The target is an NlpC/P60 family protein from Campylobacter concisus.

Target sequence: QMTGEIIDEDNDREDKKFGSFFKKYLNTRAGGDCSGFVSIVNAKYQNMYFDEKTINRYYDNGGRKSKAIYNFYESKNLITHKNPKIGDLVFFSNTLGKGVQKNKDKKNITHVGIVTAVLGDETVKFIHNSGGKIIHSYMNLKQKNVHLKGNQEINSYLVRCSNSSCLAANRFAGYGKAK

Starting binder sequence: SVEDLSKLELMRLLHRFLQSVGGAKMDPETAAELRQLLRERLGVPDAEIAREVASPERRDRFFERLAQRL

The two are predicted to dock like this:
């Protein structure tokens, strides 16, 4: 089944092949959780995303590493909301706990993944540790309340609920342009 | 100039370089800069690049090795 593999014509087909670089992690438990996954990729490939000592200075008091990484990127003006490239980080807010009412603080970053494709309908495919397992998920900011377009998943659920507020596009908090 | 690129930018460009059969189908100046970077920074001579881009499977394994060393 070949869902989600449509390539944006503006992307070089060699860039599509670069996204497959991350596929070796699929269905593993790499990193243990979302920021742990980014951290092991970071360490394996010569601090591709950040220096660990630097990140230690960006934690909120008692905060999560996903937010610390976000804070670092924000401090460097590397948070963007458009035009992701393969390999960029993608951040989400309020993905833990229950339902719609918990999505009021858009700076409460609780999840992070890695962009692996941008499809022709502007659906963004990302790889992430979700609940301890590395999977691909999808986000479409132009159709933020749509889970399925025909048989094609264009927004994955990132919160355990059945309404559109739990779809990835409604929890999106920005891309981290990897420097 | 390739020396100004971020790690991820360099990885994307290096991936393209290898998939283009060692830069045969990319900007010659950029390909030359990448060959020089591989020689000087990683000790990878042009002859090794030529051998490793001979097949897609070799290119992928070679890219992985280089990515971990960049």
């Amino acid at each position: 089944q070949m869902t989600g593999e449509i390539i944006d014509e503006d992307n070089d087909r060699e860039d599509k092949k670069f996204g497959s670089f991350f596929k070796k992690y699929l269905n593993t438990r790499a990193g243990g959780d979302c920021s742990g996954f980014v951290s092991i990729v970071n360490a394996k490939y010569q601090n591709m995303y950040f220096d660990e000592k630097t990140i230690n200075r960006y934690y909120d008091n008692g905060g999560r590493k996903s937010k610390a990484i976000y804070n670092f990127y924000e401090s460097k003006n590397l948070i963007t909301h458009k035009n992701p490239k393969i390999g960029d980080l993608v951040f989400f807010s309020n993905t833990l706990g229950k339902g719609v009412q918990k999505n009021k603080d858009k700076k409460n970053i609780t999840h992070v993944g890695i962009v692996t494709a941008v499809l022709g309908d502007e659906t963004v495919k990302f790889i992430h540790n979700s609940g301890g397992k590395i999977i691909h998920s999808y986000m479409n900011l132009k159709q933020k309340n749509v889970h399925l377009k025909g048989n094609q998943e264009i927004n994955s659920y990132l919160v355990r609920c059945s309404n559109s507020s739990c779809l990835a596009a409604n929890r999106f908090a920005g891309y981290g342009k990897a420097k | 100039s390739v020396e100004d690129l971020s790690k991820l930018e360099l990885m994307r460009l290096l991936h393209r370089f290898l998939q283009s059969v060692g830069g045969a189908k990319m900007d010659p100046e950029t390909a030359a800069e990448l060959r020089q970077l591989l020689r000087e920074r990683l000790g990878v001579p042009d002859a090794e690049i030529a051998r490793e881009v001979a097949s897609p499977e070799r290119r992928d394994r070679f890219f992985e090795r280089l990515a971990q060393r960049l």

All structures and binding effects described here come from computation, and none has been measured.

The first trial makes two swaps in the binder's first helix, leucine 13 to alanine and glutamine 19 to glutamate. The variant is predicted to bind more tightly than the starting design. Position 13 has no lasting contact with the target as either residue, and position 19 only grazes the target's Glu14 and Lys17 both before and after. A negative charge near Lys17 could be helpful, but the contacts show no clear gain, and neither swap can be credited alone. Both are kept, and this variant becomes the reference, the best design so far, against which the next trial is judged.

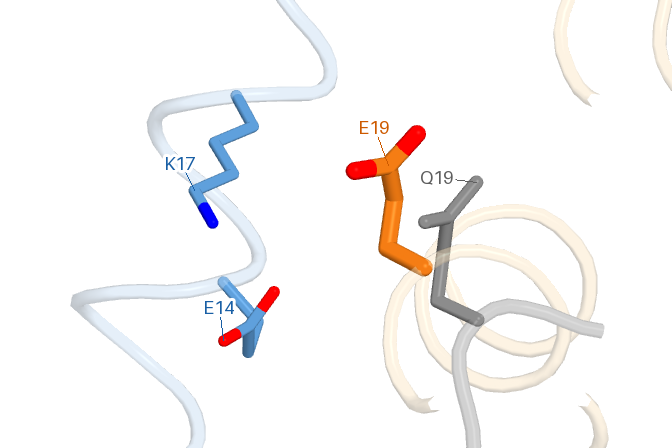
Glutamine 19 to glutamate beside the target's Glu14 and Lys17, with the old side chain in gray, the new one in orange and target residues in blue. Dashes in these pictures mark polar contacts in a single prediction; the text follows the consensus of the predictions, so the two can differ.

The second trial changes serine 20 to asparagine, in the loop after the binder's first helix. Predicted binding is much weaker. Ser20 makes no regular contact with the target, while Asn20 just brushes the target's Glu14. So faint a contact does not explain so large a loss, and the reference keeps its serine.

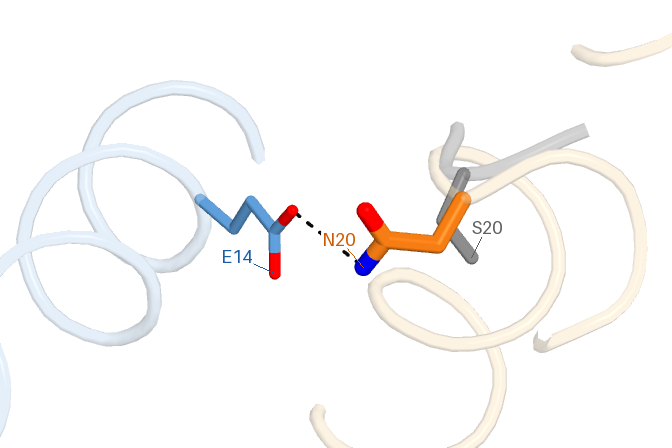
Serine 20 to asparagine, shown with the target's Glu14.

In the third trial, histidine 15 in the first helix goes to methionine, and the binder is predicted to bind more weakly. Both side chains rest against the target's Lys17 and Phe18, and the variant even gains a salt bridge between the binder's Asp60 and the target's Lys17. One possible reading is that a flat, rigid ring fits beside Phe18 better than a flexible chain does. His15 stays.

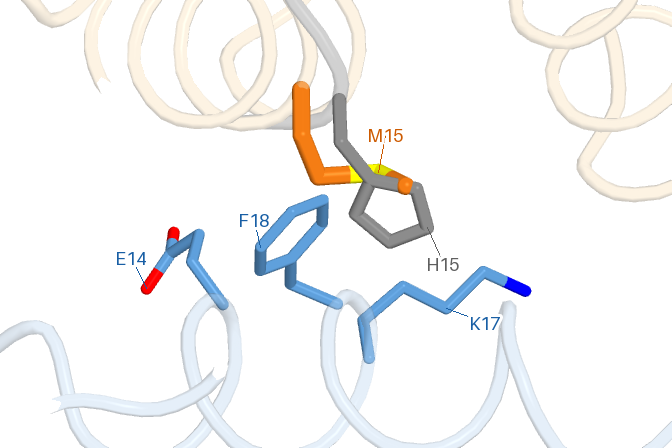
Histidine 15 to methionine, next to the target's Glu14, Lys17 and Phe18.

The fourth trial swaps lysine 7 to arginine, near the start of the same helix. This too is expected to weaken binding. In the reference, Lys7 lies against Gln46 in a target loop, and Arg7 keeps that contact while also reaching the target's Met48. The charge is unchanged, so the broader tip of arginine may be a poorer fit, though the contacts reveal no specific fault. Touching more of the target does not by itself improve a design, and the swap is dropped.

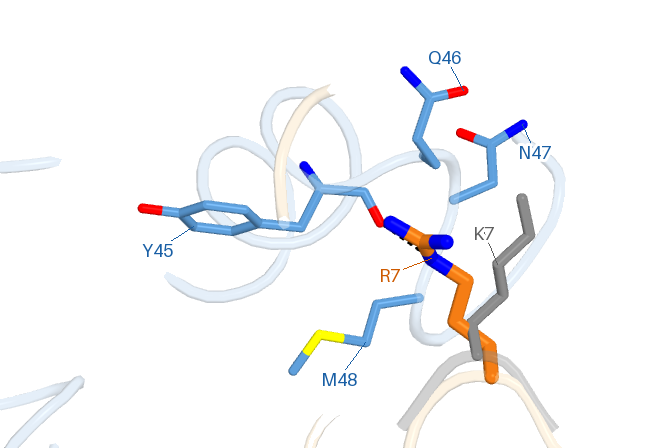
Lysine 7 to arginine, alongside target residues Tyr45, Gln46, Asn47 and Met48.

The fifth trial combines lysine 7 to histidine with glutamate 64 to lysine, the latter in the binder's fourth helix. The pair is predicted to bind far more weakly. The variant cannot be placed reliably on the target, so only the old contacts offer clues. Lys7 touches the target's Gln46, while Glu64 forms salt bridges with the target's Lys24 and Lys44, and both hydrogen bonds to and leans on its Tyr45. A lysine at 64 would bring positive charge to a site that is already positive. That is a plausible cause, although His7 may contribute, and neither swap is kept.

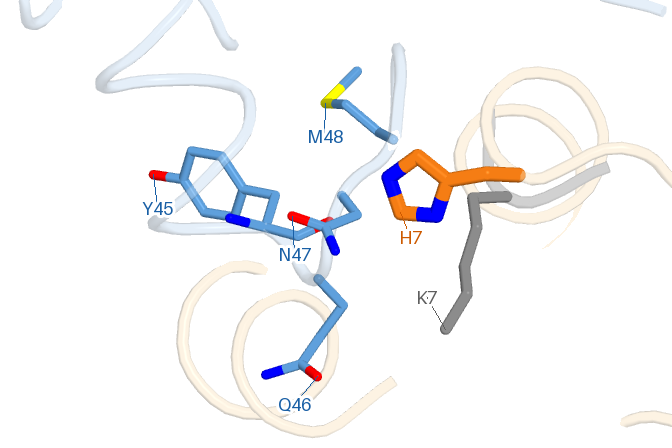
Lysine 7 to histidine near the target's Tyr45, Gln46, Asn47 and Met48, with the variant overlaid on the earlier design's pose.

The sixth trial turns glutamate 3 to alanine, in the loop at the binder's N-terminus. Tighter binding is predicted. Neither residue is in sustained contact with the target, but a little further along the chain the binder's Glu9 now settles against the target's Ala178. The effect therefore seems indirect, perhaps a small adjustment in how the start of the first helix sits. Ala3 joins Ala13 and Glu19 in the new reference.

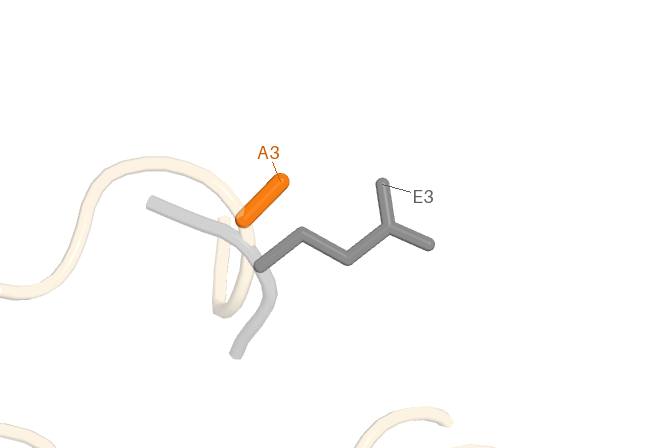
Glutamate 3 to alanine, with no target residue near enough to be drawn.

The seventh trial pairs glutamate 19 to leucine with glutamine 68 to glutamate, in the first and fourth helices. Predicted binding is about the same. Leu19 lies against the target's Lys17, which Glu19 only skims in the reference. Glu68 preserves the contacts of Gln68, resting on the target's Lys44 and Tyr45 with a backbone hydrogen bond to Gln46, and adds a salt bridge to Lys44. Exposed salt bridges often yield little, since both charges are already well served by water, but the two swaps could also be offsetting each other. The reference is unchanged.

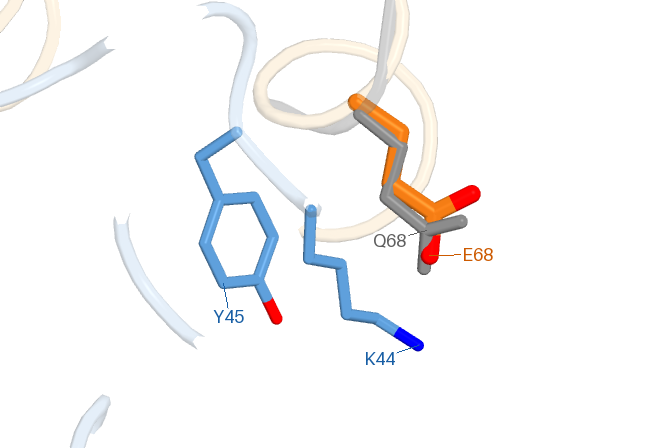
Glutamine 68 to glutamate, beside the target's Lys44 and Tyr45.

In the eighth trial, arginine 16 in the first helix goes to lysine, with little change in predicted binding. Arg16 lies along the target's Glu14 and forms a salt bridge with its Asp15. Lys16 gives up both contacts and only comes within light reach of the target's Asp8 and Asn11. This suggests that the exact pairing matters little, at least while a positive charge stays near this acidic stretch. The reference retains Arg16.

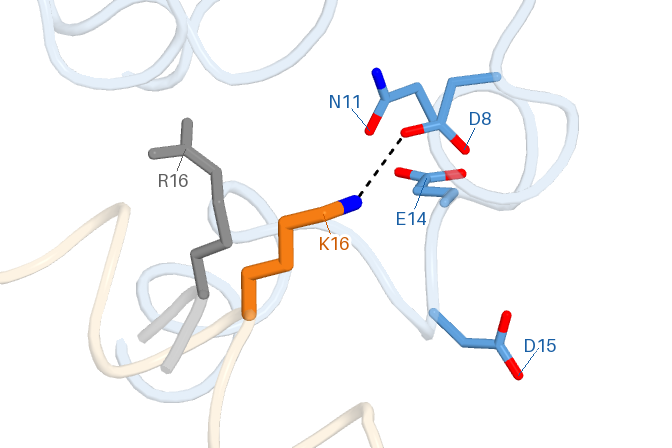
Arginine 16 to lysine, with the target's Asp8, Asn11, Glu14 and Asp15.

The ninth trial changes glutamate 64 to arginine. The binder is predicted to bind much more weakly, and no dependable bound arrangement emerges. Arginine cannot replace the salt bridges that Glu64 makes with the target's Lys24 and Lys44, and it would be expected to repel both lysines. Because this swap stands alone, it shows that a change at position 64 is enough to cause a large predicted loss. Glu64 remains.

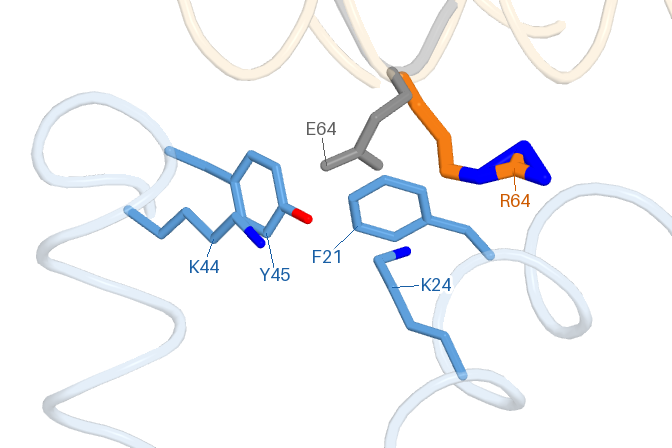
Glutamate 64 to arginine among the target's Phe21, Lys24, Lys44 and Tyr45, superimposed on the earlier design's pose.

The tenth trial makes two swaps in the first helix, leucine 8 to alanine and methionine 11 to glutamate. Predicted binding falls sharply, and the variant's position on the target is uncertain. In the reference, Leu8 nestles against the target's Phe18, Met48, Gly87 and Ala178, and Met11 against its Phe18, Phe21, Tyr45 and Met48. Together they cover a largely hydrophobic patch. Alanine would probably leave a gap there, and glutamate would press a charge against nonpolar side chains. Either could account for the loss, and both are discarded.

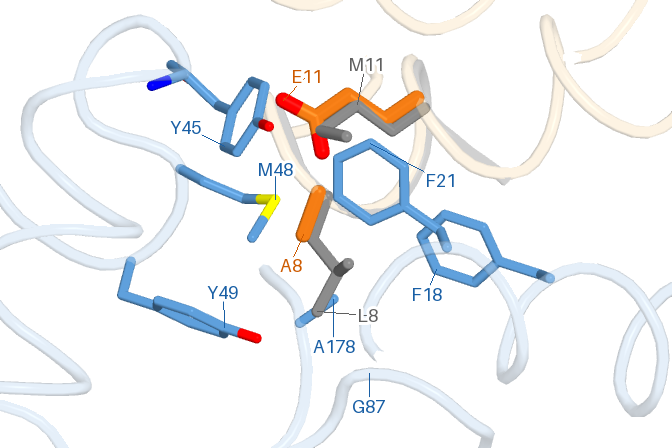
Leucine 8 to alanine and methionine 11 to glutamate, overlaid on the earlier design's pose, with target residues including Phe18, Phe21, Tyr45 and Met48.

The eleventh trial swaps valine 21 to alanine, in the loop after the first helix. This variant is predicted to bind more tightly. Position 21 has no persistent contact with the target in either form. What changes is the binder's distant Lys7, which leaves the target's Gln46 and hydrogen bonds to the backbone of Tyr45, as it does in the starting design. The smaller side chain may let the helix settle a little differently, but the contacts do not establish a cause. Ala21 is carried into the new reference.

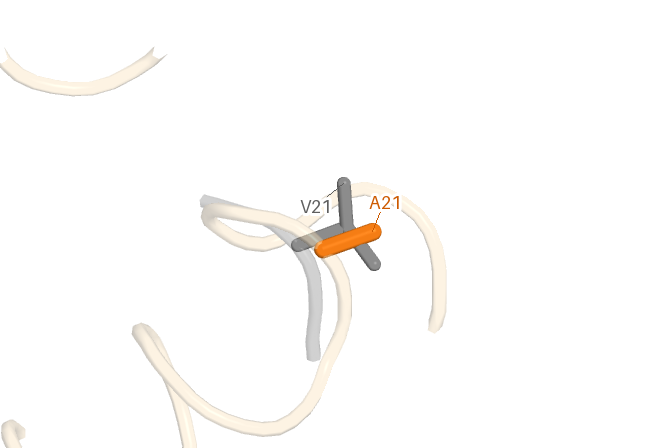
Valine 21 to alanine, with no target residue close enough to appear.

The twelfth trial joins leucine 8 to proline with glutamate 19 to leucine. Much weaker binding is predicted, with no trustworthy placement of the binder. In the current reference, Glu19 forms a salt bridge with the target's Lys17, which leucine cannot make. Proline, meanwhile, would remove much of the contact that Leu8 has with the target's Phe18 and Met48, and its ring could disturb the helix backbone. Since Leu19 was tolerated in the seventh trial, Pro8 is the likelier cause, though it is not tested alone. Neither swap is adopted.

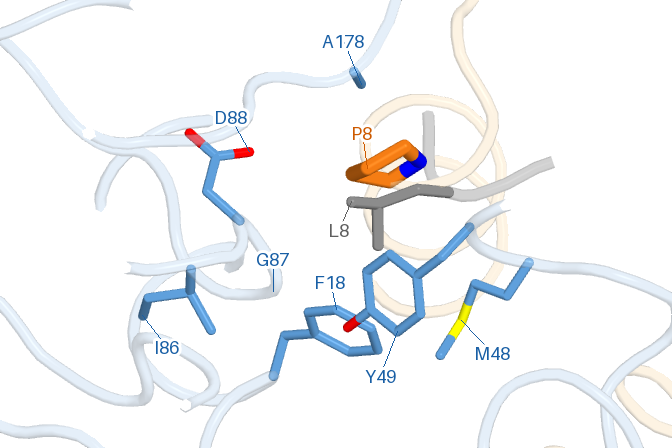
Leucine 8 to proline, placed on the earlier design's pose, near target residues including Phe18, Met48, Gly87 and Ala178.

In the thirteenth trial, phenylalanine 63 in the fourth helix goes to arginine. The binder is expected to bind far more weakly, and its bound position is left unresolved. Phe63 meets the target's Phe18 and Phe21, forming an aromatic cluster beside the binder's Met11. Arginine loses the ring's shape and brings a charge that is costly to shield from water, which probably disrupts this cluster. Phe63 stays.

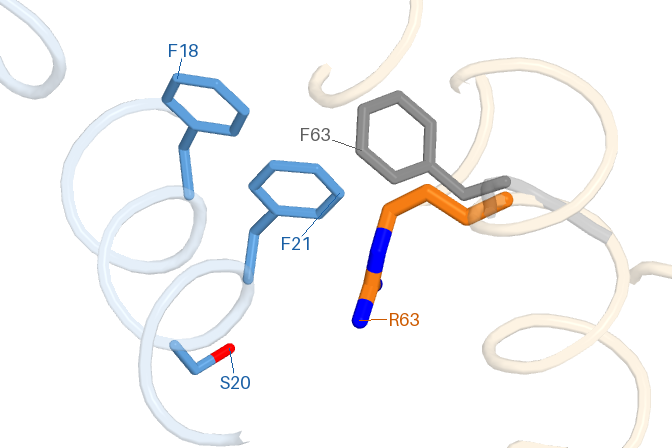
Phenylalanine 63 to arginine by the target's Phe18, Ser20 and Phe21, with the variant set on the earlier design's pose.

The fourteenth trial returns to glutamate 64 to arginine, now in the reference that carries Ala21. Once again the variant is predicted to bind much more weakly. This time its contacts can be read: Arg64 lies against the target's Phe21 and Lys24 and hydrogen bonds to the backbone of Phe21, but its positive charge sits close to that of Lys24. The salt bridges to the target's Lys24 and Lys44 are gone, as are the contacts with Tyr45, and the binder's Glu9 no longer touches Ala178. The new contacts apparently cannot make up for what the glutamate provides, and the swap is set aside.

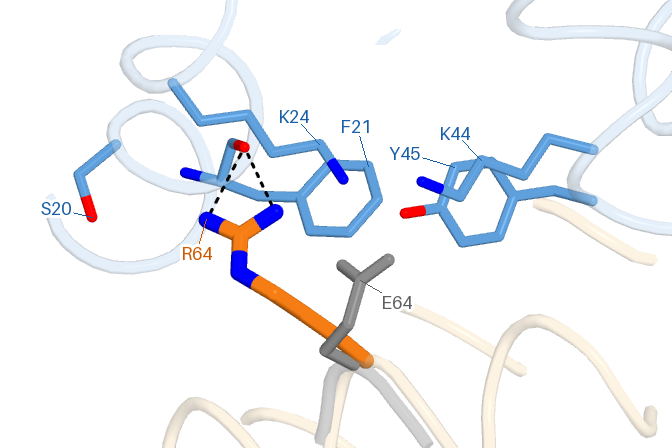
Glutamate 64 to arginine, shown with the target's Ser20, Phe21, Lys24, Lys44 and Tyr45.

The fifteenth trial combines glutamate 9 to asparagine, in the first helix, with phenylalanine 63 to tryptophan. The result is a large drop in predicted binding. Asn9 trades contact with the target's Ala178 for a hydrogen bond to the backbone of Lys179, while Trp63 touches the same Phe18 and Phe21 as the phenylalanine does. Tryptophan may be too bulky for this site, or asparagine may destabilize the helix, but the contacts do not single out either swap. The reference stands.

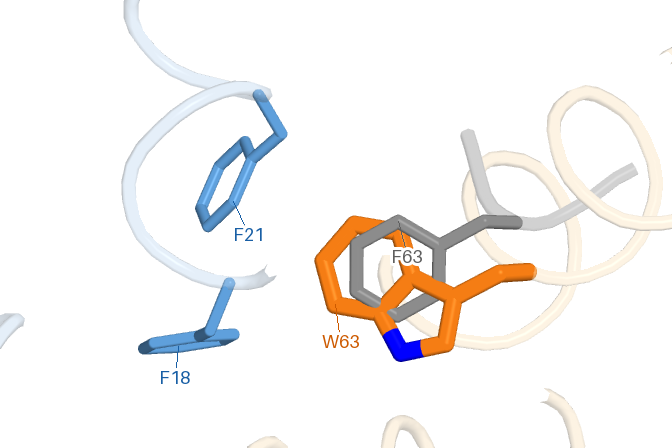
Phenylalanine 63 to tryptophan, against the target's Phe18 and Phe21.

The sixteenth trial changes arginine 12 to tryptophan, in the middle of the first helix. Binding is predicted to be far weaker, and the variant finds no well-defined seat on the target. Arg12 lies against the target's Phe18 and Lys85, hydrogen bonds to the backbone of Ile86 and forms a salt bridge with Asp88. Arginine suits such a mixed site because it has a nonpolar stem and a charged tip. Tryptophan offers nonpolar surface but cannot supply the salt bridge, and its bulk may not fit. Arg12 is retained.

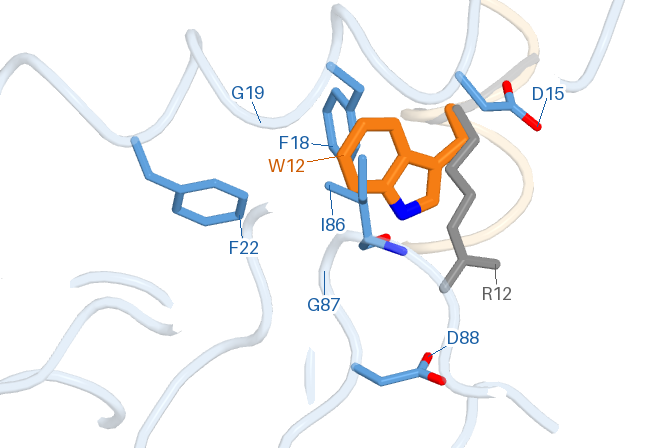
Arginine 12 to tryptophan, overlaid on the earlier design's pose, with target residues including Asp15, Phe18, Ile86 and Asp88.

The seventeenth trial pairs lysine 7 to methionine with glutamate 64 to serine. This variant is predicted to bind much more weakly, and its placement is again unreliable. Methionine lacks the amino group with which Lys7 can hydrogen bond to the backbone of the target's Tyr45. Serine is short and uncharged, so it cannot form the salt bridges to the target's Lys24 and Lys44. Losing the acid may thus be costly even without added repulsion, although Met7 prevents a firm conclusion. Both swaps are dropped.

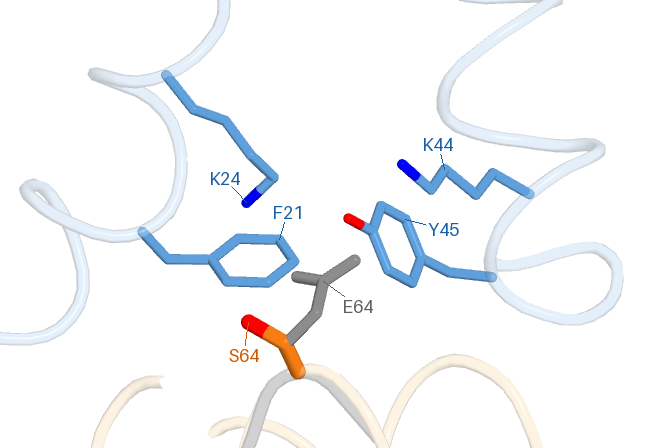
Glutamate 64 to serine near the target's Phe21, Lys24, Lys44 and Tyr45, superimposed on the earlier design's pose.

The eighteenth trial swaps glutamate 19 to aspartate, and predicted binding is essentially unchanged. The shorter Asp19 keeps the salt bridge with the target's Lys17, though it also sits near the like charge of the target's Glu14. Together with the seventh trial, this suggests a fairly tolerant position at the edge of the interface. Glu19 stays in the reference.

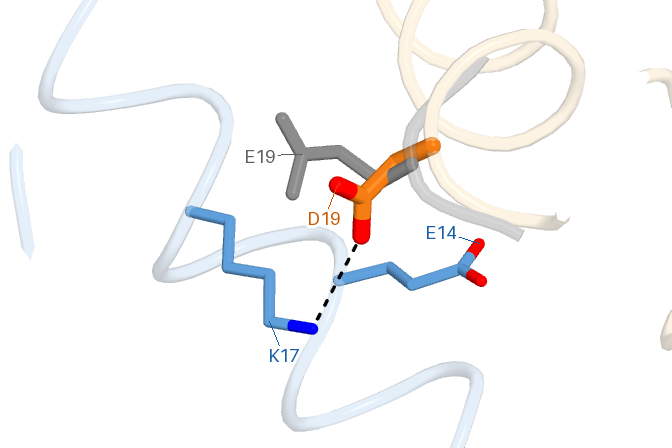
Glutamate 19 to aspartate, beside the target's Glu14 and Lys17.

The best design overall is the reference from the eleventh trial. It carries glutamate 3 to alanine, leucine 13 to alanine, glutamine 19 to glutamate and valine 21 to alanine. It is predicted to bind much more tightly than the starting design, and its interface is modelled with confidence.

Final binder sequence: SVADLSKLELMRALHRFLESAGGAKMDPETAAELRQLLRERLGVPDAEIAREVASPERRDRFFERLAQRL

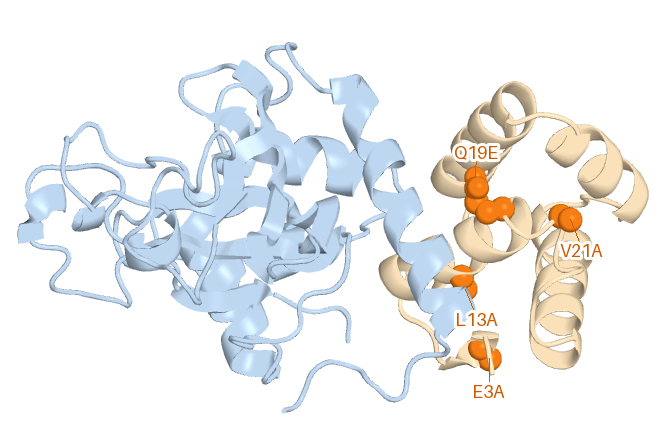
The whole final complex, with the target in pale blue, the binder in pale orange and the side chains that differ from the start as orange spheres.

For this target, the predictions favor a binder that covers the hydrophobic patch around Phe18, Phe21 and Met48 with well-fitted nonpolar side chains, here Leu8, Met11 and Phe63, flanked by the ring of His15. Around that patch they favor matched charges: an acid at binder position 64 for the target's Lys24, Lys44 and Tyr45, and an arginine at position 12 for its Asp88 and the backbone of Ile86. Lysine is the preferred residue among those tried at binder position 7, while positions 16, 19 and 68 appear more forgiving. The predicted gains come with alanines at positions 3, 13 and 21, away from direct contact, the one at 13 arriving together with Glu19. Such positions are not all free to change, as asparagine at 20 shows. The predictions most clearly disfavor positive charge at binder positions 63 and 64 and tryptophan at 12, and, on the evidence of paired swaps, they also argue against shrinking Leu8, replacing it with proline or putting a charge in place of Met11.